User: The target is thioredoxin.

Target sequence: MIIHVSKENFEDEILYSEIPVIVDFWAKWCKPCLAFAPIFEKLSKEYEGKVKFMKCDVEKNKTIADLFDVKSIPTVLIFCDGKIVKRITGNYNLQEMKEILDKIGEKC

Starting nanobody, numbered sequentially along the chain: QVQLVESGGGLVQPRGSLRLSCAASGFTLPILIMSWYRQAPGKEREMVSTILFISGRTNYSDSVKGRFTISRDNAKNTVYLHMNSLKPEDTAVYYCNAGPNGEEPWGQGTQVTVSS

Here is the predicted structure of the unmutated complex.
Amino acid sequence: MIIHVSKENFEDEILYSEIPVIVDFWAKWCKPCLAFAPIFEKLSKEYEGKVKFMKCDVEKNKTIADLFDVKSIPTVLIFCDGKIVKRITGNYNLQEMKEILDKIGEKC
Amino acid sequence: QVQLVESGGGLVQPRGSLRLSCAASGFTLPILIMSWYRQAPGKEREMVSTILFISGRTNYSDSVKGRFTISRDNAKNTVYLHMNSLKPEDTAVYYCNAGPNGEEPWGQGTQVTVSS
């Protein structure tokens, strides 16, 4: 299941997660973000229970995007124990994302 | 290095008030939560209050609820603990912390002593 970021849920979902959290920062006008969305959806099913998947619409959540210094989209942030362990800018394919998530799971 | 500096402690009479401050520095990532803990002599360190930086939501332990108020200044990465109606039982070293579970690092703390 993909959780949609809001001001009310973001901190709880990040701070108290017992598994890694991956957040996809995106916007409706961002064609590369839209191209990444099916990959993110497939990953969310494959890593269910192992990684928490969230999407942050930067138009609805400008304060959160600014807080994390998201200057370009797509940007993906991966959190472990409430701390950023990976920042990915640009387009990544399914295999690249799997390698990243598998490595994070070993360290988290 | 991450640093947490508590200040504002002192000796106060019962039913008195104090304001504690905690300044956080050296963080490379945004701070999402700050908390006040306290440790009385011979006791375990216990949570007093928390504040979330994005939502602004606060929590208090039952022992201080209604008497203490936590607040923040996000621009300065600073939190305050406004302590009213102080009791001898509030005597402790007060620490702030920037994590959800009271993890390292800790500062030196600030002593609050409520006379009996």
């Amino acid at each position: 299941m993909i959780i949609h970021v809001s001001k009310e849920n973001f901190e709880d979902e990040i701070l108290y997660s017992e598994i890694p959290v991956i957040v996809d920062f995106w916007a409706k006008w961002c064609k590369p973000c839209l191209a990444f969305a099916p990959i993110f959806e497939k990953l969310s099913k494959e890593y269910e229970g192992k990684v928490k998947f969230m999407k942050c619409d930067v138009e609805k959540n400008k304060t959160i995007a600014d807080l994390f210094d998201v200057k370009s989209i797509p940007t993906v942030l991966i959190f472990c124990d409430g701390k950023i362990v990976k920042r990915i800018t640009g387009n990544y394919n399914l295999q690249e994302m799997k390698e990243i998530l598998d490595k994070i799971g070993e360290k988290c | 290095q991450v640093q947490l500096v508590e200040s504002g402690g002192g000796l106060v009479q019962p039913r008195g008030s104090l304001r504690l401050s905690c300044a956080a520095s050296g963080f490379t990532l945004p701070i999402l939560i700050m908390s006040w803990y306290r440790q009385a002599p011979g006791k375990e360190r216990e949570m007093v209050s928390t504040i979330l930086f994005i939502s602004g939501r606060t929590n208090y332990s039952d022992s201080v609820k209604g008497r203490f108020t936590i607040s923040r200044d996000n621009a300065k990465n600073t939190v305050y603990l406004h302590m009213n109606s102080l009791k001898p039982e509030d005597t402790a070293v007060y620490y702030c912390n920037a994590g959800p579970n009271g993890e390292e690092p800790w500062g030196q703390g600030t002593q609050v002593t409520v006379s009996s």

All structures and outcomes here are computed predictions, not experimental measurements.

What does L52Y do in the binder's CDR2?

Reply: L52Y is predicted to be advantageous. The leucine packs against target E11 alone. Tyrosine keeps that contact, extends to target L15 and Y16, and forms a hydrogen bond with Y16. Its broad ring and polar tip probably suit these neighbours, which offer both nonpolar surface and a hydrogen-bonding partner. This mutant becomes the running best.

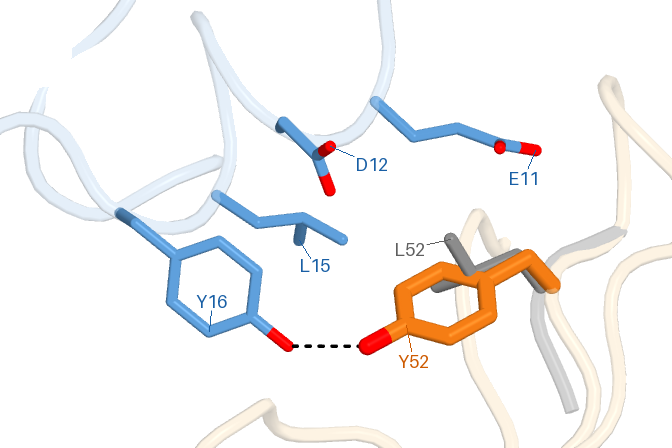
L52Y beside target E11, D12, L15 and Y16, with the old side chain in gray, the new one in orange and target residues in blue. Here and below, any dashes link polar atoms that lie close in one sampled model; the discussion ignores those that don't recur across predictions.

User: What about adding L29M in CDR1?

Reply: The mutant ranks higher. Both leucine and methionine lie against target K83 and I84, so no new partner explains the gain. The unbranched, flexible methionine may simply fit this strand more closely. The running best now carries L52Y+L29M.

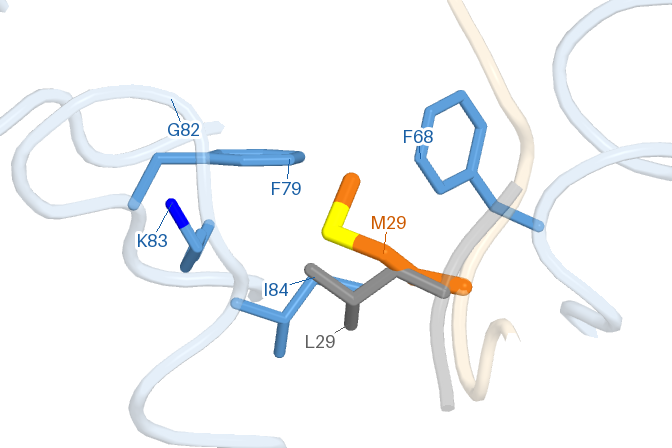
L29M with target F68, F79, G82, K83 and I84.

User: How does P100I in CDR3 fare?

Reply: It ranks far lower than the running best. Proline rests on target L15 and Y16, whereas isoleucine, in a shifted pose, meets target F68 and I84 and makes a backbone-to-backbone hydrogen bond with I84. Binder N97 and A98 gain hydrogen bonds to target K83, but binder M29 leaves K83 and I84 for L67, and binder P30 loses target F68. The new bonds apparently cannot make up for the disturbed packing, so P100 stays.

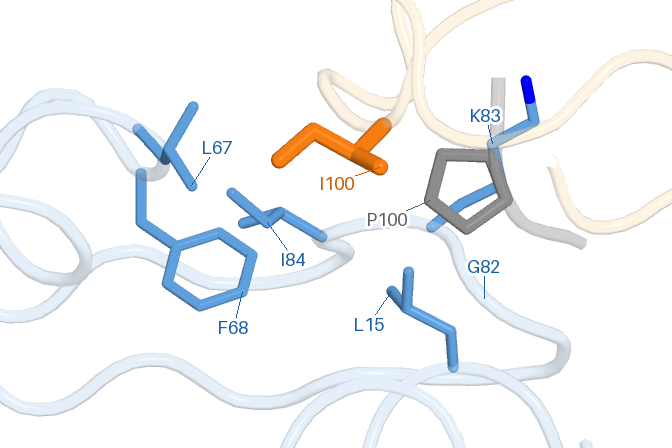
P100I near target L15, F68, K83 and I84, with the old binder laid onto the new pose.

User: And L32V in CDR1?

Reply: This edit is predicted to be severely damaging. Binder L32 sits against a hydrophobic patch formed by target I14, L15 and F68. With valine, the binder cannot be placed reliably, so its contacts are unknown. Valine is also nonpolar, but it is shorter and branches nearer the backbone, which may leave the patch out of reach.

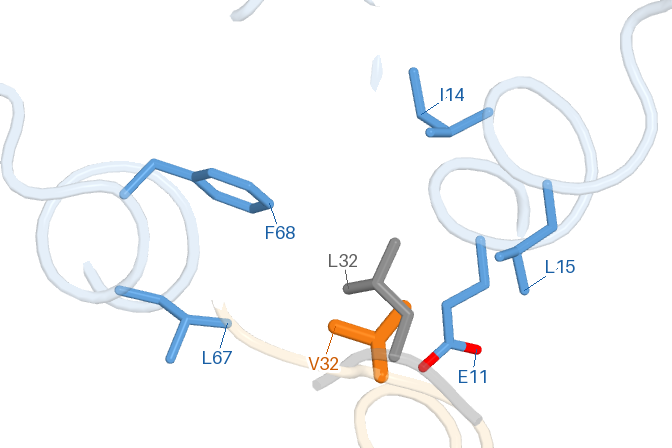
L32V laid onto the earlier design's pose, near target I14, L15 and F68.

User: What happens with I54R in CDR2?

Reply: The mutant ranks much lower. Isoleucine nestles among target K7, F10, E11, I64 and L67, and its backbone hydrogen-bonds to E11. Arginine touches only E11, forming a salt bridge, and the binder adopts a different pose. A charged side chain seems a poor match for this largely nonpolar site, even with an acidic partner nearby.

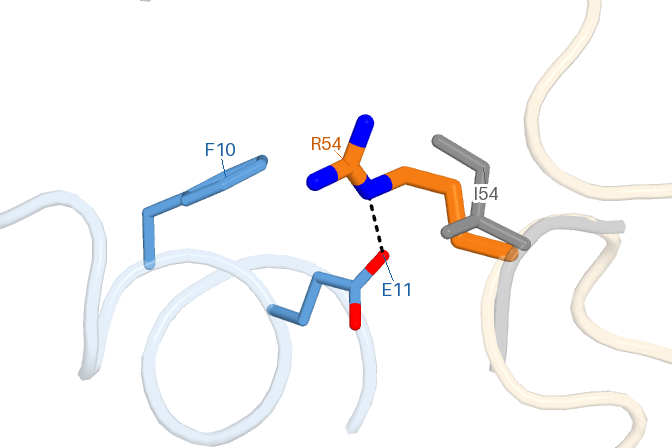
I54R with target F10 and E11, the old binder superimposed on the new pose.

User: How does L32G compare with the running best?

Reply: It falls far below it in rank. Glycine removes the side chain that contacts target I14, L15 and F68, and no dependable pose emerges. Lost hydrophobic packing is a likely cause, and a more flexible CDR1 could contribute.

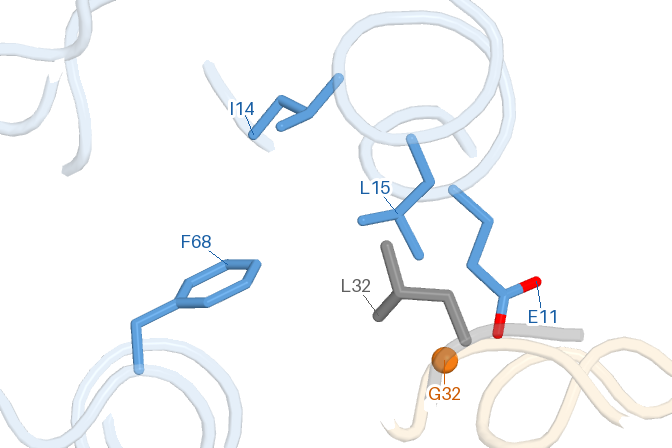
L32G with target E11, I14, L15 and F68.

User: What is the prediction for N101G in CDR3?

Reply: N101G is predicted to be highly damaging. The asparagine only grazes target Y16, yet the glycine mutant has no trustworthy placement. Direct contacts do not explain this. Perhaps glycine loosens the loop that positions the neighbouring binder P100.

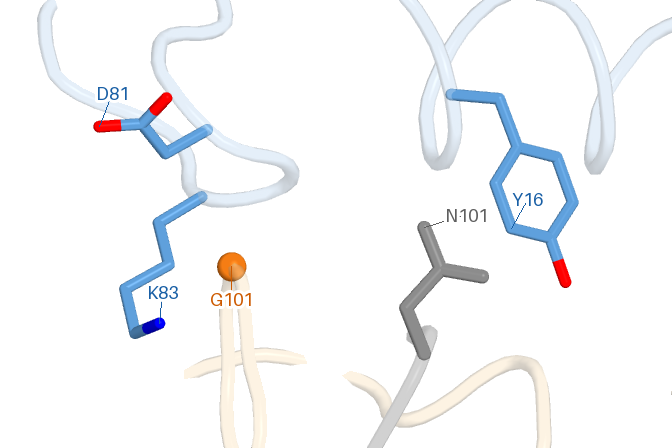
N101G overlaid on the earlier design's pose, with target Y16, D81 and K83.

User: What about P100Y?

Reply: That mutant ranks far lower. The model no longer settles on a reliable complex once tyrosine replaces the proline lying against target L15 and Y16. Proline is compact and restricts its own backbone, and tyrosine may reproduce neither that fit nor the loop shape.

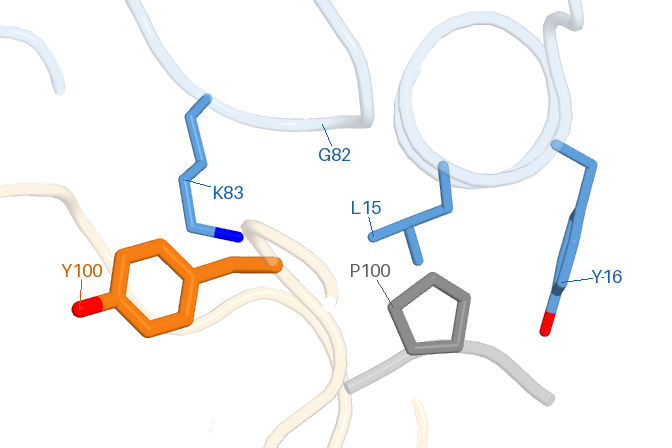
P100Y placed on the earlier design's pose, beside target L15, Y16, G82 and K83.

User: How does S55D in CDR2 turn out?

Reply: It is predicted to be strongly damaging. Binder S55 hydrogen-bonds to target E11 through both its backbone and its hydroxyl, while the aspartate mutant's pose is uncertain. Aspartate would replace a hydrogen-bond donor with a negative charge beside the glutamate, plausibly turning attraction into repulsion.

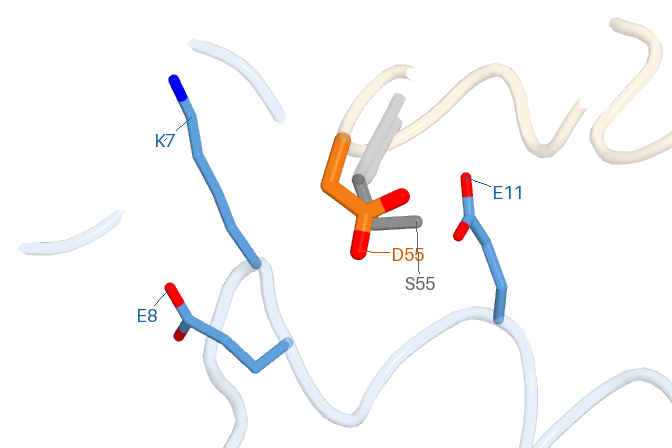
S55D laid onto the earlier design's pose, with target K7, E8 and E11.

User: And R57N, further along CDR2?

Reply: R57N ranks lower. Arginine forms a salt bridge with target D12, whereas the shorter, neutral asparagine makes no lasting contact with the target. Binder L32 also loses touch with target I14. The missing charge pair is the simplest explanation.

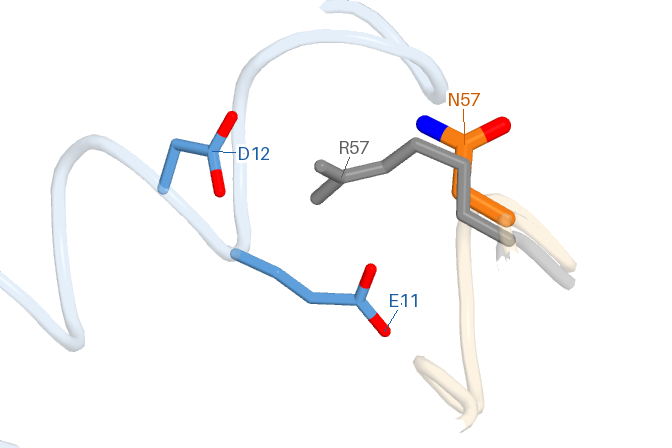
R57N with target E11 and D12.

User: What does M29A do?

Reply: The edit is predicted to be damaging. Methionine's packing against target K83 and I84 gives way to an alanine contact with target D69 as the pose shifts. Binder L32, R57 and N97 pick up target L67, Y16 and K83, respectively, while binder P30, L32 and I33 lose target F68, I14 and L15. A longer side chain at position 29 may help hold CDR1 in place.

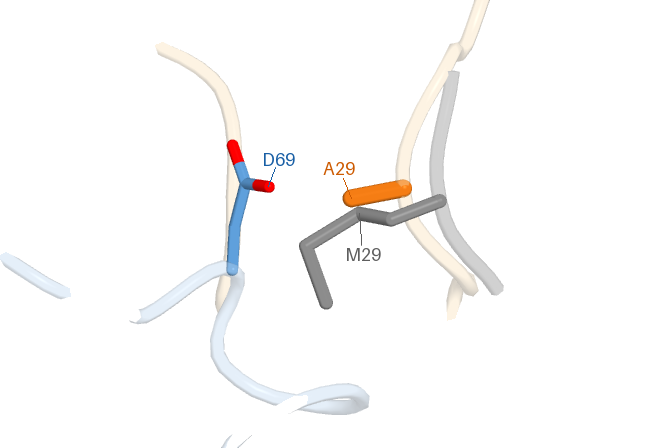
M29A beside target D69, with the old binder laid onto the new pose.

User: Where does S55N rank?

Reply: Far lower than the running best. Serine's hydrogen bonds to target E11 cannot be traced in the mutant, which lacks a credible pose. Asparagine is neutral and can donate hydrogen bonds, so charge alone cannot explain both edits here. Serine's small size and hydroxyl geometry probably matter.

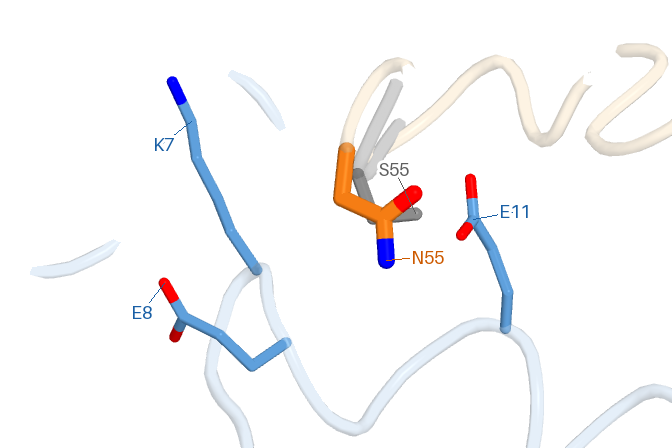
S55N overlaid on the earlier design's pose, near target K7, E8 and E11.

User: What follows from Y52A?

Reply: A large drop in rank. Alanine still touches target E11 but gives up the packing against L15 and Y16 and the hydrogen bond to Y16. Binder M29 gains a contact with target F79, apparently too little to compensate. This suggests that the tyrosine's reach is important.

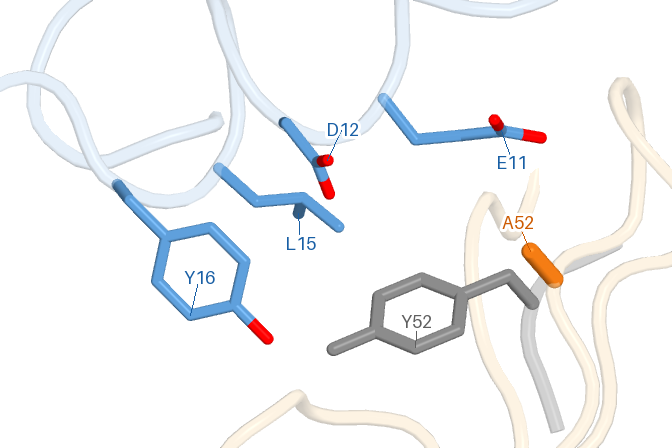
Y52A with target E11, D12, L15 and Y16.

User: And Y52M at the same position?

Reply: Y52M ranks lower, though the drop is smaller than with alanine. Methionine preserves the packing against target E11, L15 and Y16 but lacks the hydrogen bond to Y16. Reaching those residues seems to supply part of tyrosine's benefit, with its hydroxyl or aromatic shape supplying the rest.

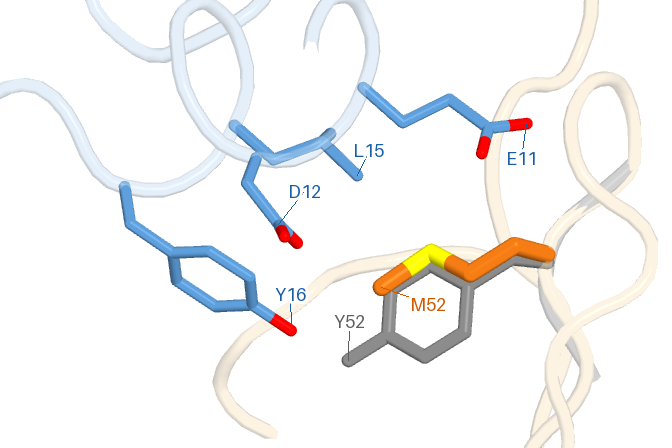
Y52M beside target E11, D12, L15 and Y16.

User: How does P100Q do?

Reply: It is predicted to be very damaging. Glutamine loses proline's contacts with target L15 and Y16 and finds no consistent partner. The pose moves, and binder L32 separates from target I14. Since aliphatic, aromatic and polar replacements all fare badly, proline's particular shape or backbone constraint probably matters.

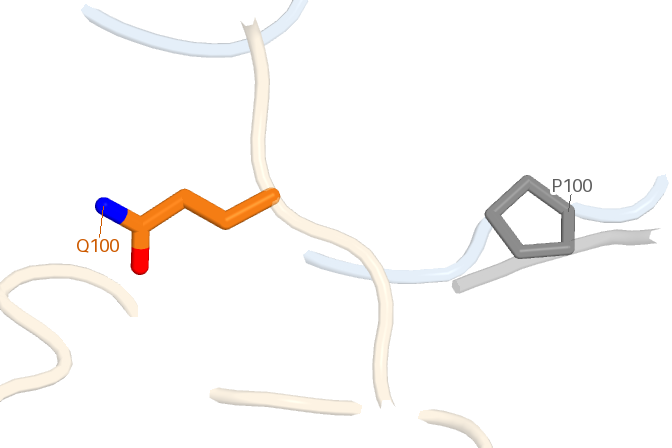
P100Q with the old binder laid onto the new pose and no target residue close enough to draw.

User: What about L32R?

Reply: The mutant ranks much lower, and where it would sit on the target is unclear. In leucine's place, arginine would bring a long, charged side chain against nonpolar target I14, L15 and F68. Taken with valine and glycine, this suggests that the position needs both leucine's reach and its hydrophobicity.

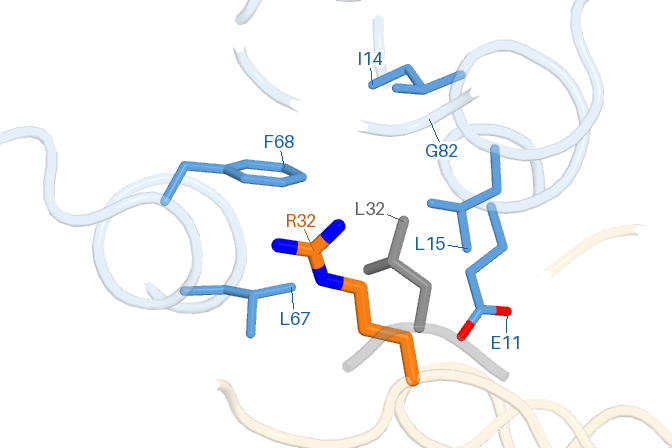
L32R among target E11, I14, L15, L67, F68 and G82.

User: What is the effect of M29I?

Reply: M29I is predicted to be damaging. Isoleucine keeps methionine's contact with target K83 but loses I84. Hydrophobicity alone seems insufficient: methionine outranks leucine, isoleucine and alanine, consistent with a long, unbranched chain fitting this strand best.

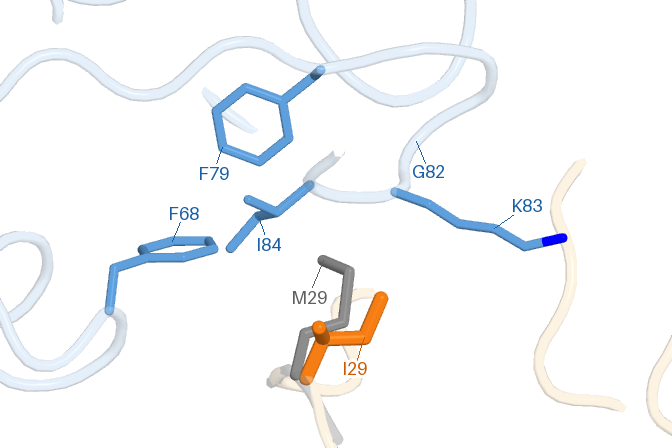
M29I near target F68, F79, G82, K83 and I84.

User: How about I33F in CDR1?

Reply: It ranks far lower. Isoleucine leans on target L15, and the phenylalanine mutant yields no convincing arrangement of the complex. Binder L32, Y52 and P100 also gather around L15, so there may be no room for a rigid aromatic ring.

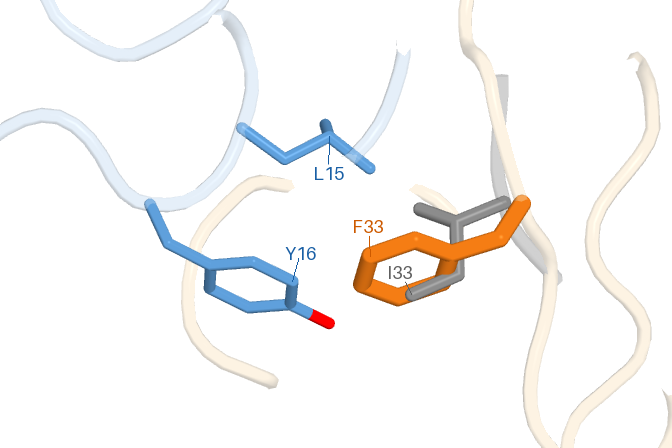
I33F placed on the earlier design's pose, with target L15 and Y16.

User: What does R57S do?

Reply: This mutant ranks lower than the running best. The salt bridge with target D12 disappears, and serine keeps no stable hold on the target. As with asparagine, a short polar side chain apparently cannot replace arginine's length and positive charge.

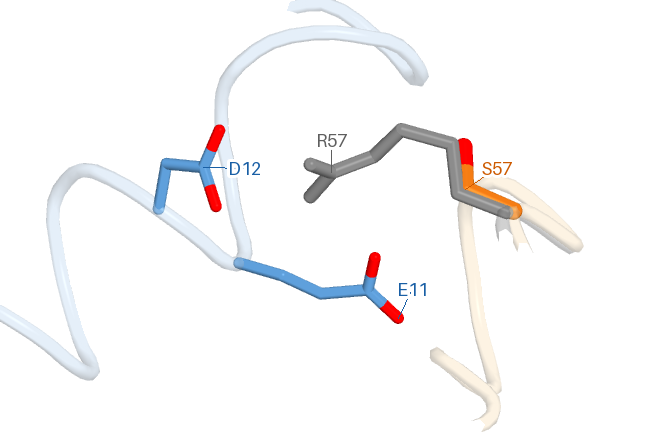
R57S beside target E11 and D12.

User: Which design is best overall, and what does this target want from a binder?

Reply: The best is L29M+Y52 retained from the first edit, that is, L52Y+L29M. It ranks far higher than the starting nanobody and has a confidently predicted interface.

Final sequence: QVQLVESGGGLVQPRGSLRLSCAASGFTMPILIMSWYRQAPGKEREMVSTIYFISGRTNYSDSVKGRFTISRDNAKNTVYLHMNSLKPEDTAVYYCNAGPNGEEPWGQGTQVTVSS

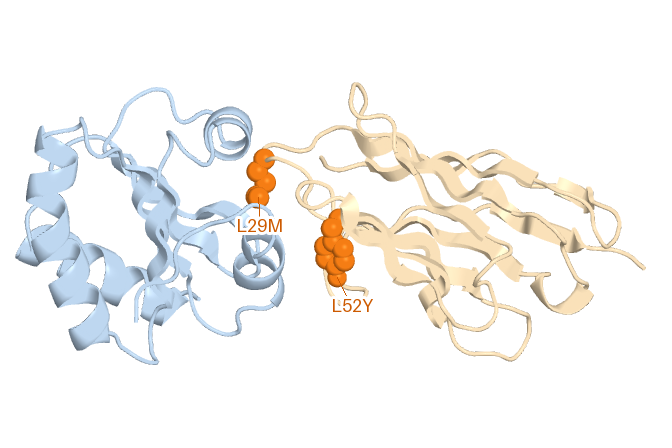
The whole final complex, with the target in pale blue, the binder in pale orange and the side chains changed by L52Y+L29M as orange spheres.

The predictions favor closely fitted nonpolar side chains over the target's helices. Binder L32 covers target I14, L15 and F68, binder I33 meets L15, and binder I54 lies against F10, I64 and L67. Proline is preferred at binder position 100, against target L15 and Y16, and flexible methionine at 29, along target K83 and I84. Binder P30 also contacts target L67 and F68, though no edit tests it.

Around that packing, they favor specific polar partners in CDR2: tyrosine at 52 to reach and hydrogen-bond with target Y16, a small serine at 55 for target E11, and arginine at 57 for target D12. The backbone of binder residues 53 to 55 also hydrogen-bonds to E11.

They disfavor arginine at the hydrophobic positions 32 and 54, shorter side chains at 29, 32 and 52, larger ones at 33 and 55, and loss of the positive charge at 57. They also argue against replacing binder P100 or putting glycine at 101, even though N101 makes little direct contact.